Researcher: This site poses an awkward chemical problem. It sets greasy aromatic rings among several positively charged arginines, so a binder must bury oily surface while also answering charge. What are the molecules?

Modeller: The target is the catalytic subunit of an integrase from Halobacteria, and the sequence may cover only one domain of it. The binder is a nanobody, which reaches its target mainly through three loops: CDR1, CDR2 and CDR3. All structures and outcomes discussed here come from computation; none is a laboratory measurement.

Researcher: Here are the starting sequences, with residues counted straight along each chain.

Target: MRPADVHERKTLVRPIRTLRVLRTAKPSRVAVDETAVKINGEWSWLYAAIDIETKLILDIALFGRHGTDPAAAFLHQLKEKHDLSEAMSLVDQFGYRTALSRLGLSGQVNYTERNLIEKWFHTLKMRIDRFHNSWVGSRSSVREWLEQFMHYYNHQRPHQALDGKTPIEKVQN
Starting nanobody: DVQLQASGGGSVQAGGSLRLSCVASQNIQSFFAMGWYRQVPGSQRERVALIEDDRTKYAGSVEGRFTISRDNAKNSIYLQMNNLKPEDSAVYYCRALGSNEYWGQGTQVTVSS

Predicted starting complex, target first:
Amino acid sequence: MRPADVHERKTLVRPIRTLRVLRTAKPSRVAVDETAVKINGEWSWLYAAIDIETKLILDIALFGRHGTDPAAAFLHQLKEKHDLSEAMSLVDQFGYRTALSRLGLSGQVNYTERNLIEKWFHTLKMRIDRFHNSWVGSRSSVREWLEQFMHYYNHQRPHQALDGKTPIEKVQN
Amino acid sequence: DVQLQASGGGSVQAGGSLRLSCVASQNIQSFFAMGWYRQVPGSQRERVALIEDDRTKYAGSVEGRFTISRDNAKNSIYLQMNNLKPEDSAVYYCRALGSNEYWGQGTQVTVSS
Repeated sequence: MRPADVHERKTLVRPIRTLRVLRTAKPSRVAVDETAVKINGEWSWLYAAIDIETKLILDIALFGRHGTDPAAAFLHQLKEKHDLSEAMSLVDQFGYRTALSRLGLSGQVNYTERNLIEKWFHTLKMRIDRFHNSWVGSRSSVREWLEQFMHYYNHQRPHQALDGKTPIEKVQN
Repeated sequence: DVQLQASGGGSVQAGGSLRLSCVASQNIQSFFAMGWYRQVPGSQRERVALIEDDRTKYAGSVEGRFTISRDNAKNSIYLQMNNLKPEDSAVYYCRALGSNEYWGQGTQVTVSS
């Protein structure tokens, strides 16, 4: 290794958070839900988590099955990406209690604030149907599309409820 | 690949109107959103108007004067610009947000006082 390489490595020391390349959120109220979507004639289950205050999509995942195991897997990866230590997960009564308990996460049934995630799923399912009808896709193609949709929603979509800011701008301010 | 072709720019006196058009080479219902952006030399592109599932959003500086619209049958979006001001002078770009990000070539709008 050359001496210049040593100097460059010292200036590139990064904390663990920087090495993940992802921003860690610390939400207080998180809507978590799943919905069935049909892709090429096969059912898949879309799981999503949204920070109610910032409207930030915290994560989206697509599974071939639903139930406690996929819910726990989704919540586990959500916990890996974000600081859920003070979060309350707003869920439907039956789908998530075991998964939340397994992961030591707080949860409650909340019908009023679930409207955000329900409207979001409705819009997303309509777009998945259009996407599916536009060209032949697979579950992996839909995952790629979902990642790009999450980027659009978080980084580029202004919301009047956020005074014209995007969700990522709201998190940063 | 997606092609976006913007047109309708030109020179106009303050208070005048112009209508910009942007034609896409594919079904625009497959995009997350489409919009108009503008850029003055030396500045970053700024969002002027956005259309998403029939919802419209505008920059505060153009609200009430500009109207974005969509015609799915013609694979087109439009920007009707009324009561134009010299500060509206810029290169206007249409943008589509889908599986990738697509930009049209700009169309110059020049508003004389």

The site's rings are Trp145, Phe149 and Tyr152, and its arginines are Arg127, Arg130 and Arg157. Take E52N in CDR2 with E101T in CDR3. What do the old residues touch?

Modeller: Nothing that can be read: the baseline has no trustworthy placement on the target. This variant underperforms it in silico, and its own placement is equally unclear. Both mutations remove a negative charge, a plausible handicap beside so many arginines, but no contacts are available to test that.

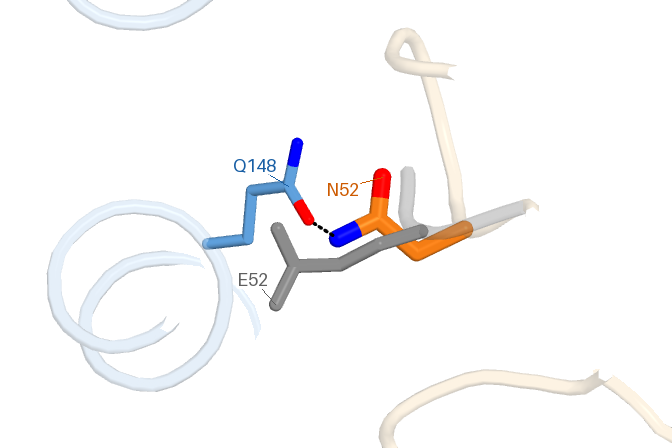
E52N with the old binder laid onto the new pose: old side chain gray, new one orange, target residue Gln148 blue. Here and below, any dashes link polar atoms that lie close in one sampled model; the description keeps to bonds found in a majority of the models.

Researcher: With the baseline unchanged, consider S30D in CDR1 and L97K in CDR3. One adds a negative charge, the other swaps an oily side chain for a positive one.

Modeller: The old Ser30 and Leu97 have no dependable contacts. The variant falls behind the baseline and underperforms in silico. Asp30 and Lys97 cannot be placed reliably either, so the cause stays open.

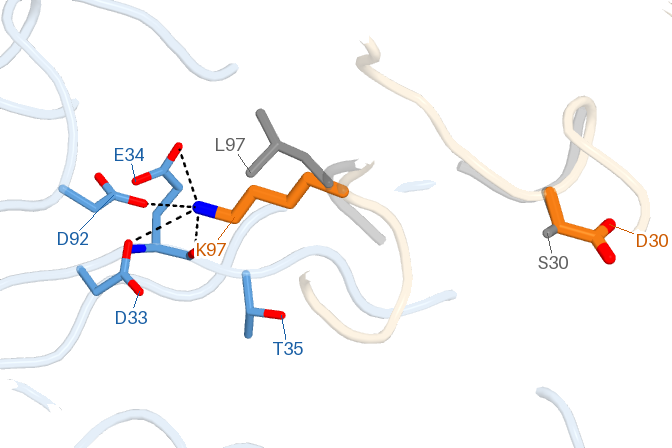
S30D and L97K with the old binder laid onto the new pose, near target residues Asp33, Glu34, Thr35 and Asp92.

Researcher: What about D53Y in CDR2 with G98H in CDR3, two larger aromatic side chains on the same baseline?

Modeller: Asp53 and Gly98 start without a readable partner. In silico, the pair underperforms, and neither Tyr53 nor His98 gains a trustworthy position. D53Y also costs an acid, which may matter near arginines.

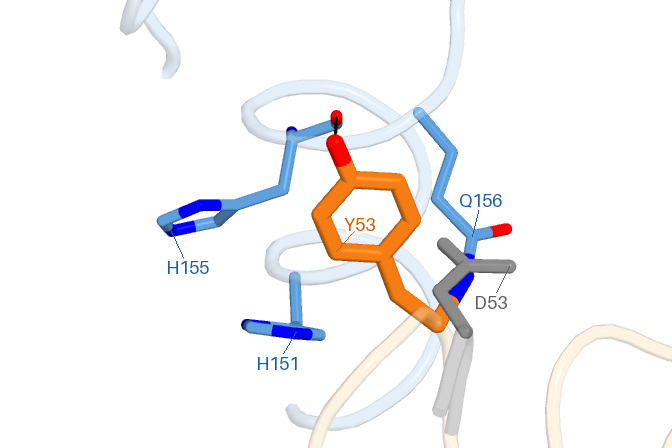
D53Y with the old binder laid onto the new pose, near target residues His151, His155 and Gln156.

Researcher: Then a triple mutation: F32Y in CDR1, plus G98A and N100K in CDR3.

Modeller: None of the three original residues has a contact to rely on. The variant underperforms the baseline in silico. Tyr32 keeps the ring and adds a hydroxyl, Ala98 adds a methyl group and Lys100 adds charge, but the uncertain placement doesn't show which change matters.

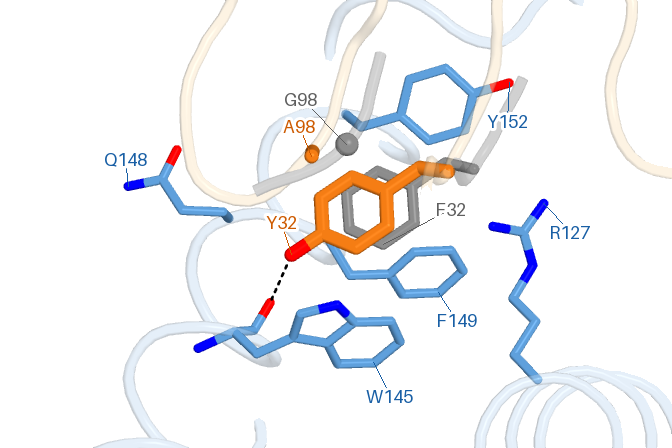
F32Y and G98A, with target residues Arg127, Trp145, Gln148, Phe149 and Tyr152.

Researcher: Position 32 could instead carry charge: F32R, together with S99N and N100I in CDR3.

Modeller: The original Phe32, Ser99 and Asn100 still lack a reliable placement. This combination also underperforms in silico, with no clear contacts for the new residues. Arg32 gives up an aromatic ring for a positive charge, which looks like a poor trade at an arginine-rich site.

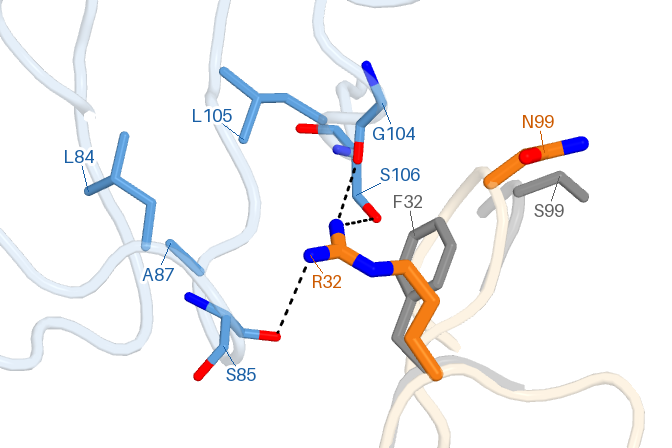
F32R and S99N with the old binder laid onto the new pose, near target residues Leu84, Ser85, Ala87, Gly104, Leu105 and Ser106.

Researcher: And S30A with D53I, which makes CDR1 and CDR2 less polar?

Modeller: Again, there are no old contacts to compare. The baseline stays ahead; the variant underperforms in silico and remains poorly placed. As with D53Y, an acid disappears from position 53, a possible reason for the loss.

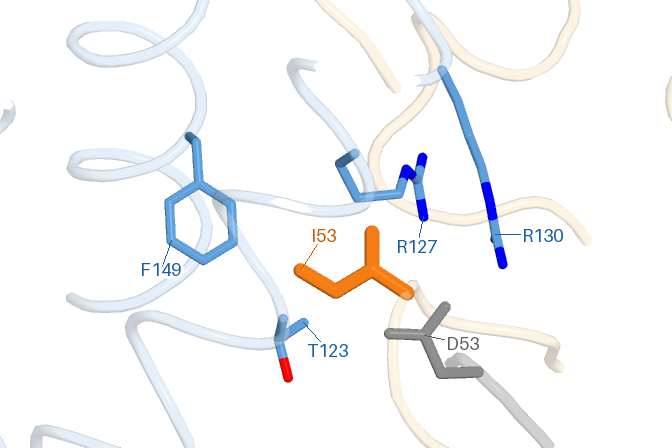
D53I, with target residues Thr123, Arg127, Arg130 and Phe149.

Researcher: Now S30N in CDR1 and R55D in CDR2, the second reversing a charge.

Modeller: Ser30 and Arg55 begin with no readable contacts. This variant outperforms the baseline in silico, so Asn30 and Asp55 are carried forward. The model now offers a placement that can be read: Asn30 grazes the target's Phe131, and Asp55 lightly meets Arg157. Those touches are too slight to explain the gain.

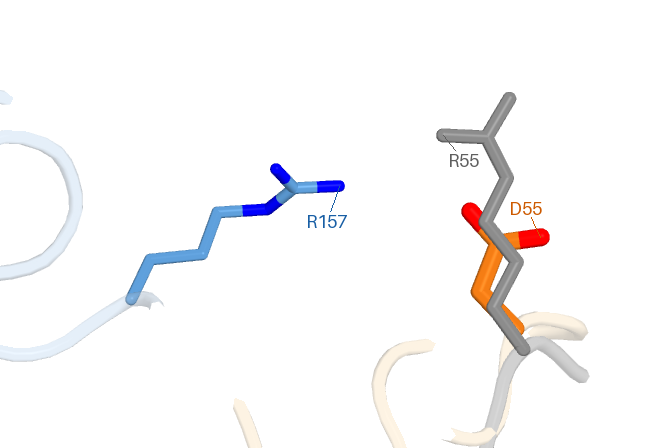
R55D, with target residue Arg157.

Researcher: In the new baseline, what does Phe32 do? The mutations are F32N, A33S and S99T.

Modeller: Phe32 lies against Trp145, Gln148, Phe149 and Tyr152, while its backbone hydrogen-bonds to Arg127. Ala33 rests on Tyr152, and Ser99 on Gln148. The variant underperforms by a wide margin in silico, and the reliable placement is lost. Asn32 has no ring to offer the aromatic patch, a likely contributor, though three mutations came together.

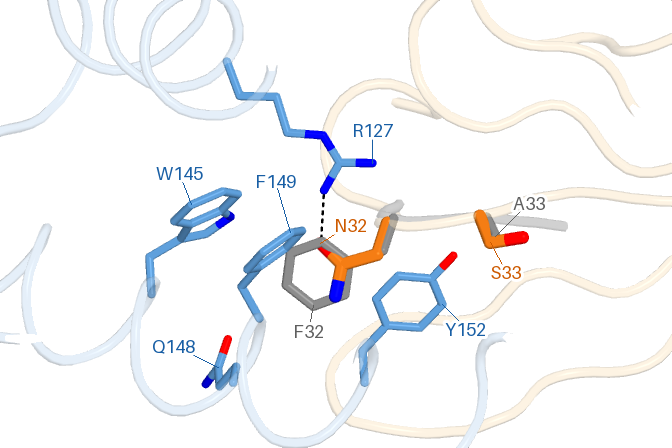
F32N and A33S, with target residues Arg127, Trp145, Gln148, Phe149 and Tyr152.

Researcher: Would an oily side chain without a ring do? That's F32L, paired with E101D. Glu101 only skims Gln156.

Modeller: Phe32 has the same aromatic contacts as before. The pair underperforms in silico, and neither new residue can be placed with confidence. Leu32 stays oily but loses aromaticity, which may be what this pocket misses.

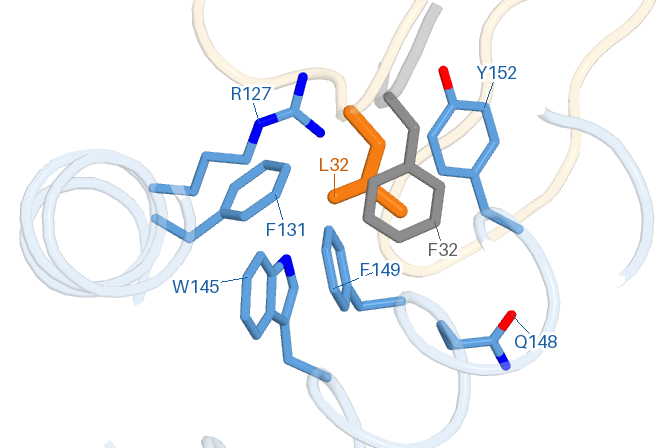
F32L, with target residues Arg127, Phe131, Trp145, Gln148, Phe149 and Tyr152.

Researcher: Leave Phe32 alone, then, and take A33S, D53E and E101Y.

Modeller: Ala33 sits against Tyr152, Asp53 forms salt bridges with Arg127 and Arg130, and Glu101 has its faint touch on Gln156. In silico, this variant underperforms heavily, with no dependable contacts left. Glu53 keeps the negative charge but is longer, so charge alone may not satisfy position 53. The separate effects can't be untangled.

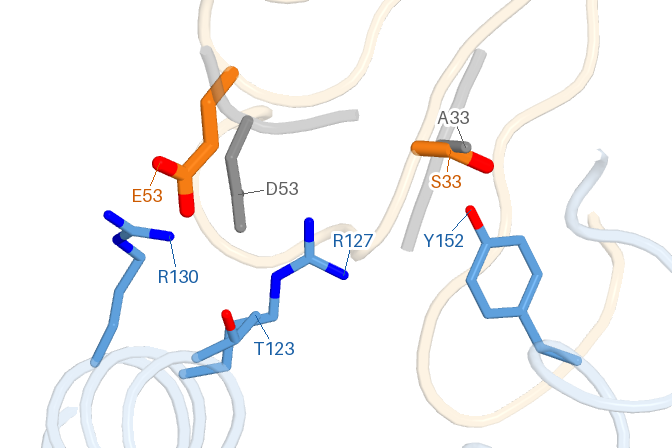
A33S and D53E, with target residues Thr123, Arg127, Arg130 and Tyr152.

Researcher: F32Q, L50V and E101T come as another triple. Leu50 is in CDR2; what is it touching?

Modeller: Leu50 lies on Pro158, Phe32 covers the aromatic patch, and Glu101 just reaches Gln156. The variant falls far short of the baseline and underperforms in silico, its placement again unreliable. Gln32 puts a polar, ringless side chain where an aromatic one sat, a probable part of the problem.

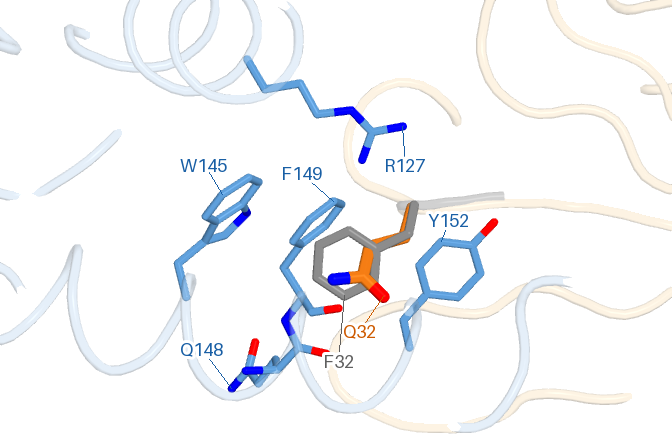
F32Q, with the variant laid onto the earlier design's pose, near target residues Arg127, Trp145, Gln148, Phe149 and Tyr152.

Researcher: Consider D55R, K57Y and L97F. D55R restores the starting arginine.

Modeller: Asp55 lightly meets Arg157. Lys57 rests on Pro158 but sits near Arg157, positive beside positive. Leu97 lies against Tyr152 and Gln156. The variant strongly outperforms the baseline in silico, so all three mutations are kept.

The binder settles differently. Arg55 lies along Arg157 despite the matching charge, and its side chain hydrogen-bonds to the backbone of Pro158. Tyr57 covers Pro158 and Gly164, Phe97 keeps Leu97's partners, and the binder's Arg95 gains a hydrogen bond to Gln156. Glu52 loses its contact with Tyr152. Replacing Lys57 with a neutral ring probably eases repulsion, but the gain belongs to the set.

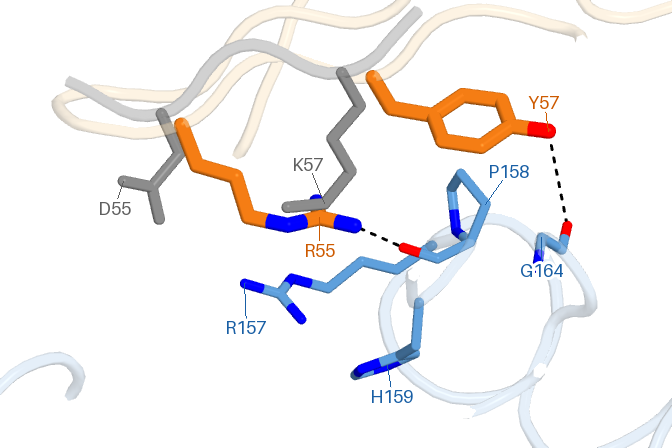
D55R and K57Y, with target residues Arg157, Pro158, His159 and Gly164.

Researcher: Does position 57 need that ring? Y57V removes it, alongside S99E.

Modeller: Tyr57 spans Pro158 and Gly164; Ser99 merely brushes Gln148. The pair underperforms in silico. Val57 still meets Pro158 but loses Gly164, and Glu99 makes no more of Gln148 than serine did. The smaller side chain's reduced coverage is a reasonable explanation.

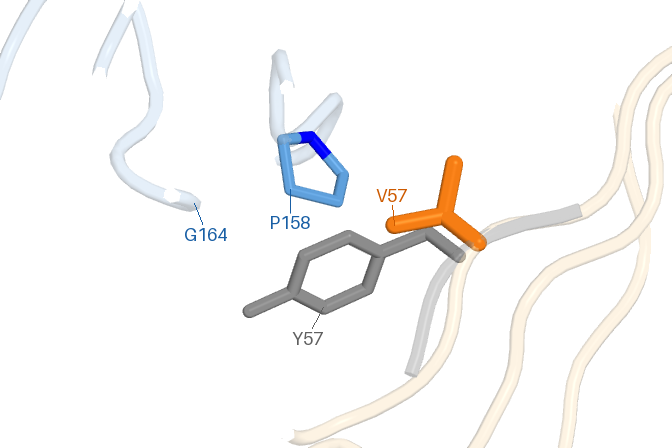
Y57V, with target residues Pro158 and Gly164.

Researcher: F32Y returns, now with F97L and S99F. The old Phe32 covers the aromatic patch, Phe97 lies on Tyr152 and Gln156, and Ser99 has only its light touch on Gln148.

Modeller: On paper the contacts improve, yet the variant underperforms the baseline in silico. Tyr32 keeps every contact of Phe32 and adds side-chain hydrogen bonds to the backbone of Trp145 and Phe149. Phe99 reaches Glu144, Trp145 and Gln148, Leu97 retains both partners, and Glu52 regains Tyr152. The contacts don't explain this loss.

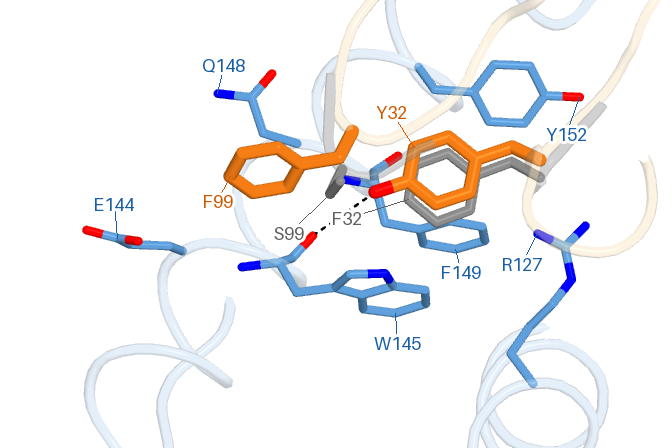
F32Y and S99F, with target residues Arg127, Glu144, Trp145, Gln148, Phe149 and Tyr152.

Researcher: Y57D with F97Y puts an acid near Arg157 and a hydroxyl on the CDR3 ring. Tyr57 and Phe97 start with the contacts already described.

Modeller: That variant underperforms in silico. Asp57 only glances off Pro158, whereas Tyr97 still covers Tyr152 and Gln156. The binder also moves: Glu52 gains a salt bridge with Arg127, but Arg95 loses its hydrogen bond to Gln156. The small, charged Asp57 may cover the proline poorly.

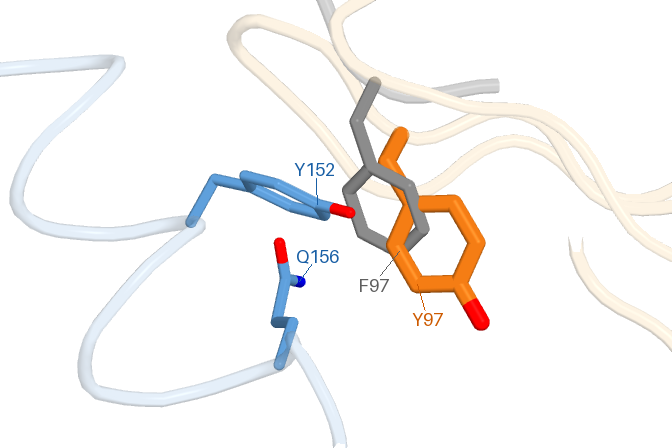
F97Y, with target residues Tyr152 and Gln156.

Researcher: Suppose position 97 becomes polar and position 99 oily: F97R and S99L.

Modeller: Phe97 lies against Tyr152 and Gln156, and Ser99 barely meets Gln148. The variant outperforms the baseline in silico, and both mutations are carried forward. Arg97 hydrogen-bonds to Gln148, His151 and Gln156 while still resting on Tyr152. Leu99 covers Trp145 and Gln148. As the binder shifts, Asn30 gains a hydrogen bond to Ser134 and Glu52 a salt bridge with Arg127. Arg97 probably suits these polar neighbors, though its share of the gain isn't isolated.

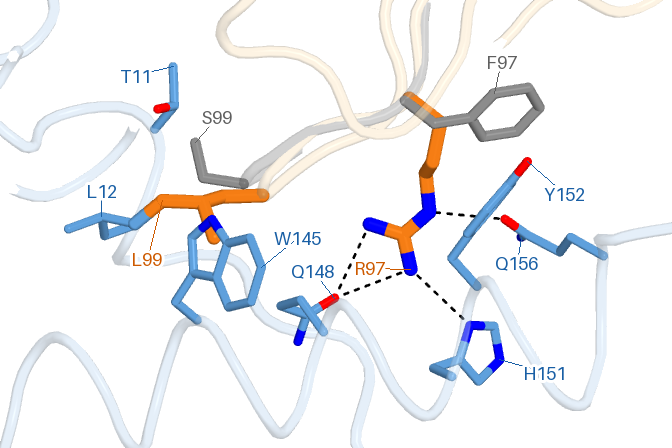
F97R and S99L with the old binder laid onto the new pose, near target residues Thr11, Leu12, Trp145, Gln148, His151, Tyr152 and Gln156.

Researcher: Y57E and R97P test both of those positions at once. What is at stake?

Modeller: Tyr57's cover over Pro158 and Gly164, and Arg97's three hydrogen bonds plus its contact with Tyr152. The variant underperforms in silico, and by a lot. Glu57 keeps only Pro158; Pro97 touches Tyr152 and Gln156 without those hydrogen bonds. In the shifted placement, the backbone of Gly98 bonds to Gln156, but Arg95 loses its own bond there, and Leu99 trades Trp145 for His151. Losing Arg97's polar side chain is a likely cost.

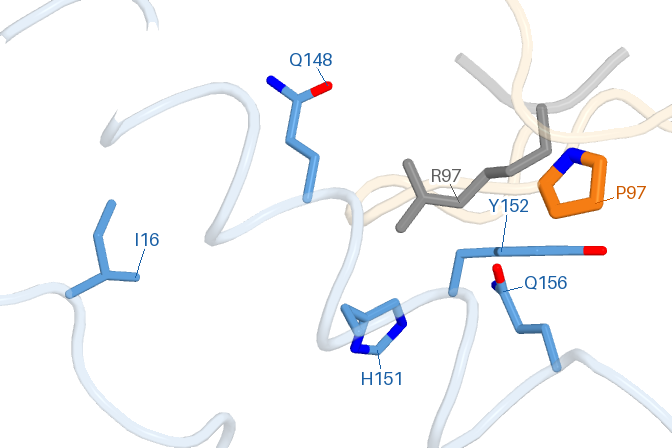
R97P, with target residues Ile16, Gln148, His151, Tyr152 and Gln156.

Researcher: And Q29F in CDR1 with E52D in CDR2, where the acid is kept but shortened?

Modeller: Gln29 lies on Arg130 and hydrogen-bonds to it through its backbone. Glu52 forms salt bridges with Arg127 and Arg157 and also hydrogen-bonds to Tyr152. In silico the variant underperforms severely, and the placement is no longer reliable. Asp52 may be too short to serve all those partners, but Q29F could be equally responsible.

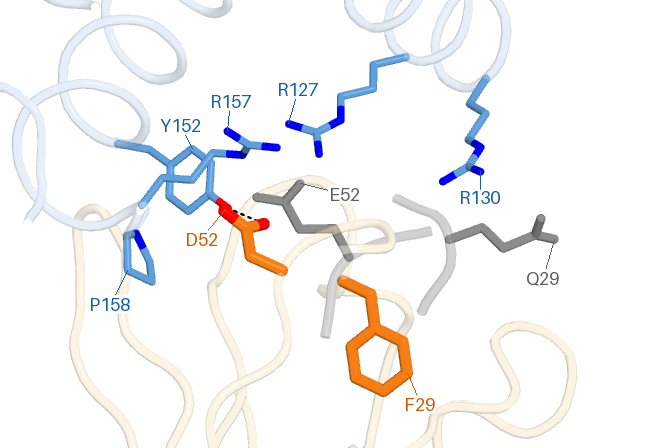
Q29F and E52D, with target residues Arg127, Arg130, Tyr152, Arg157 and Pro158.

Researcher: So which design stands as the overall best?

Modeller: The one carrying S30N, K57Y, L97R and S99L relative to the start, with Arg55 back in place. It strongly outperforms the starting design in silico, and its predicted interface is held with moderate confidence.

Best design: DVQLQASGGGSVQAGGSLRLSCVASQNIQNFFAMGWYRQVPGSQRERVALIEDDRTYYAGSVEGRFTISRDNAKNSIYLQMNNLKPEDSAVYYCRARGLNEYWGQGTQVTVSS

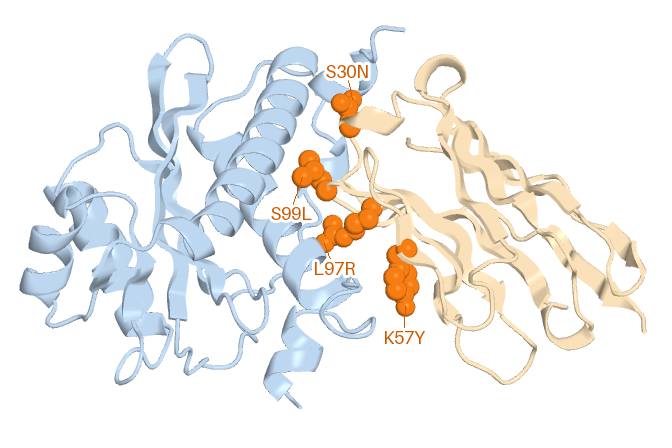
The whole complex, target pale blue and binder pale orange, with side chains that differ from the start shown as orange spheres.

Researcher: What does this target want from a binder?

Modeller: The predictions favor an aromatic anchor at position 32, set against Trp145, Phe149 and Tyr152. Phe is the safest choice: Leu, Asn, Gln, Arg and even Tyr all appear in losing variants, always with other mutations.

They also favor acids facing the arginines, Glu at 52 and Asp at 53. Swapping one acid for the other fails in both places, within combinations, so length may count as well as charge.

Position 57 wants a broad, neutral ring over Pro158 and Gly164; variants with Val, Asp or Glu there all lose ground. Position 97 does best with Arg, which can serve Gln148, His151 and Gln156, while Leu99 covers Trp145. Neither is proven alone, and Lys97 sits in an early losing variant, so positive charge by itself is no guarantee. Arg55 shows that a matching charge beside Arg157 can be tolerated.

Researcher: And what should be avoided?

Modeller: Polar or ringless replacements at 32, loss of the acids at 52 and 53, and small or charged side chains at 57. Ala33, Leu50 and Gln29 are best left alone, since changes there occur only in heavily losing combinations. Extra contacts are not enough either: the variant with Tyr32 and Phe99 gains several and still falls behind.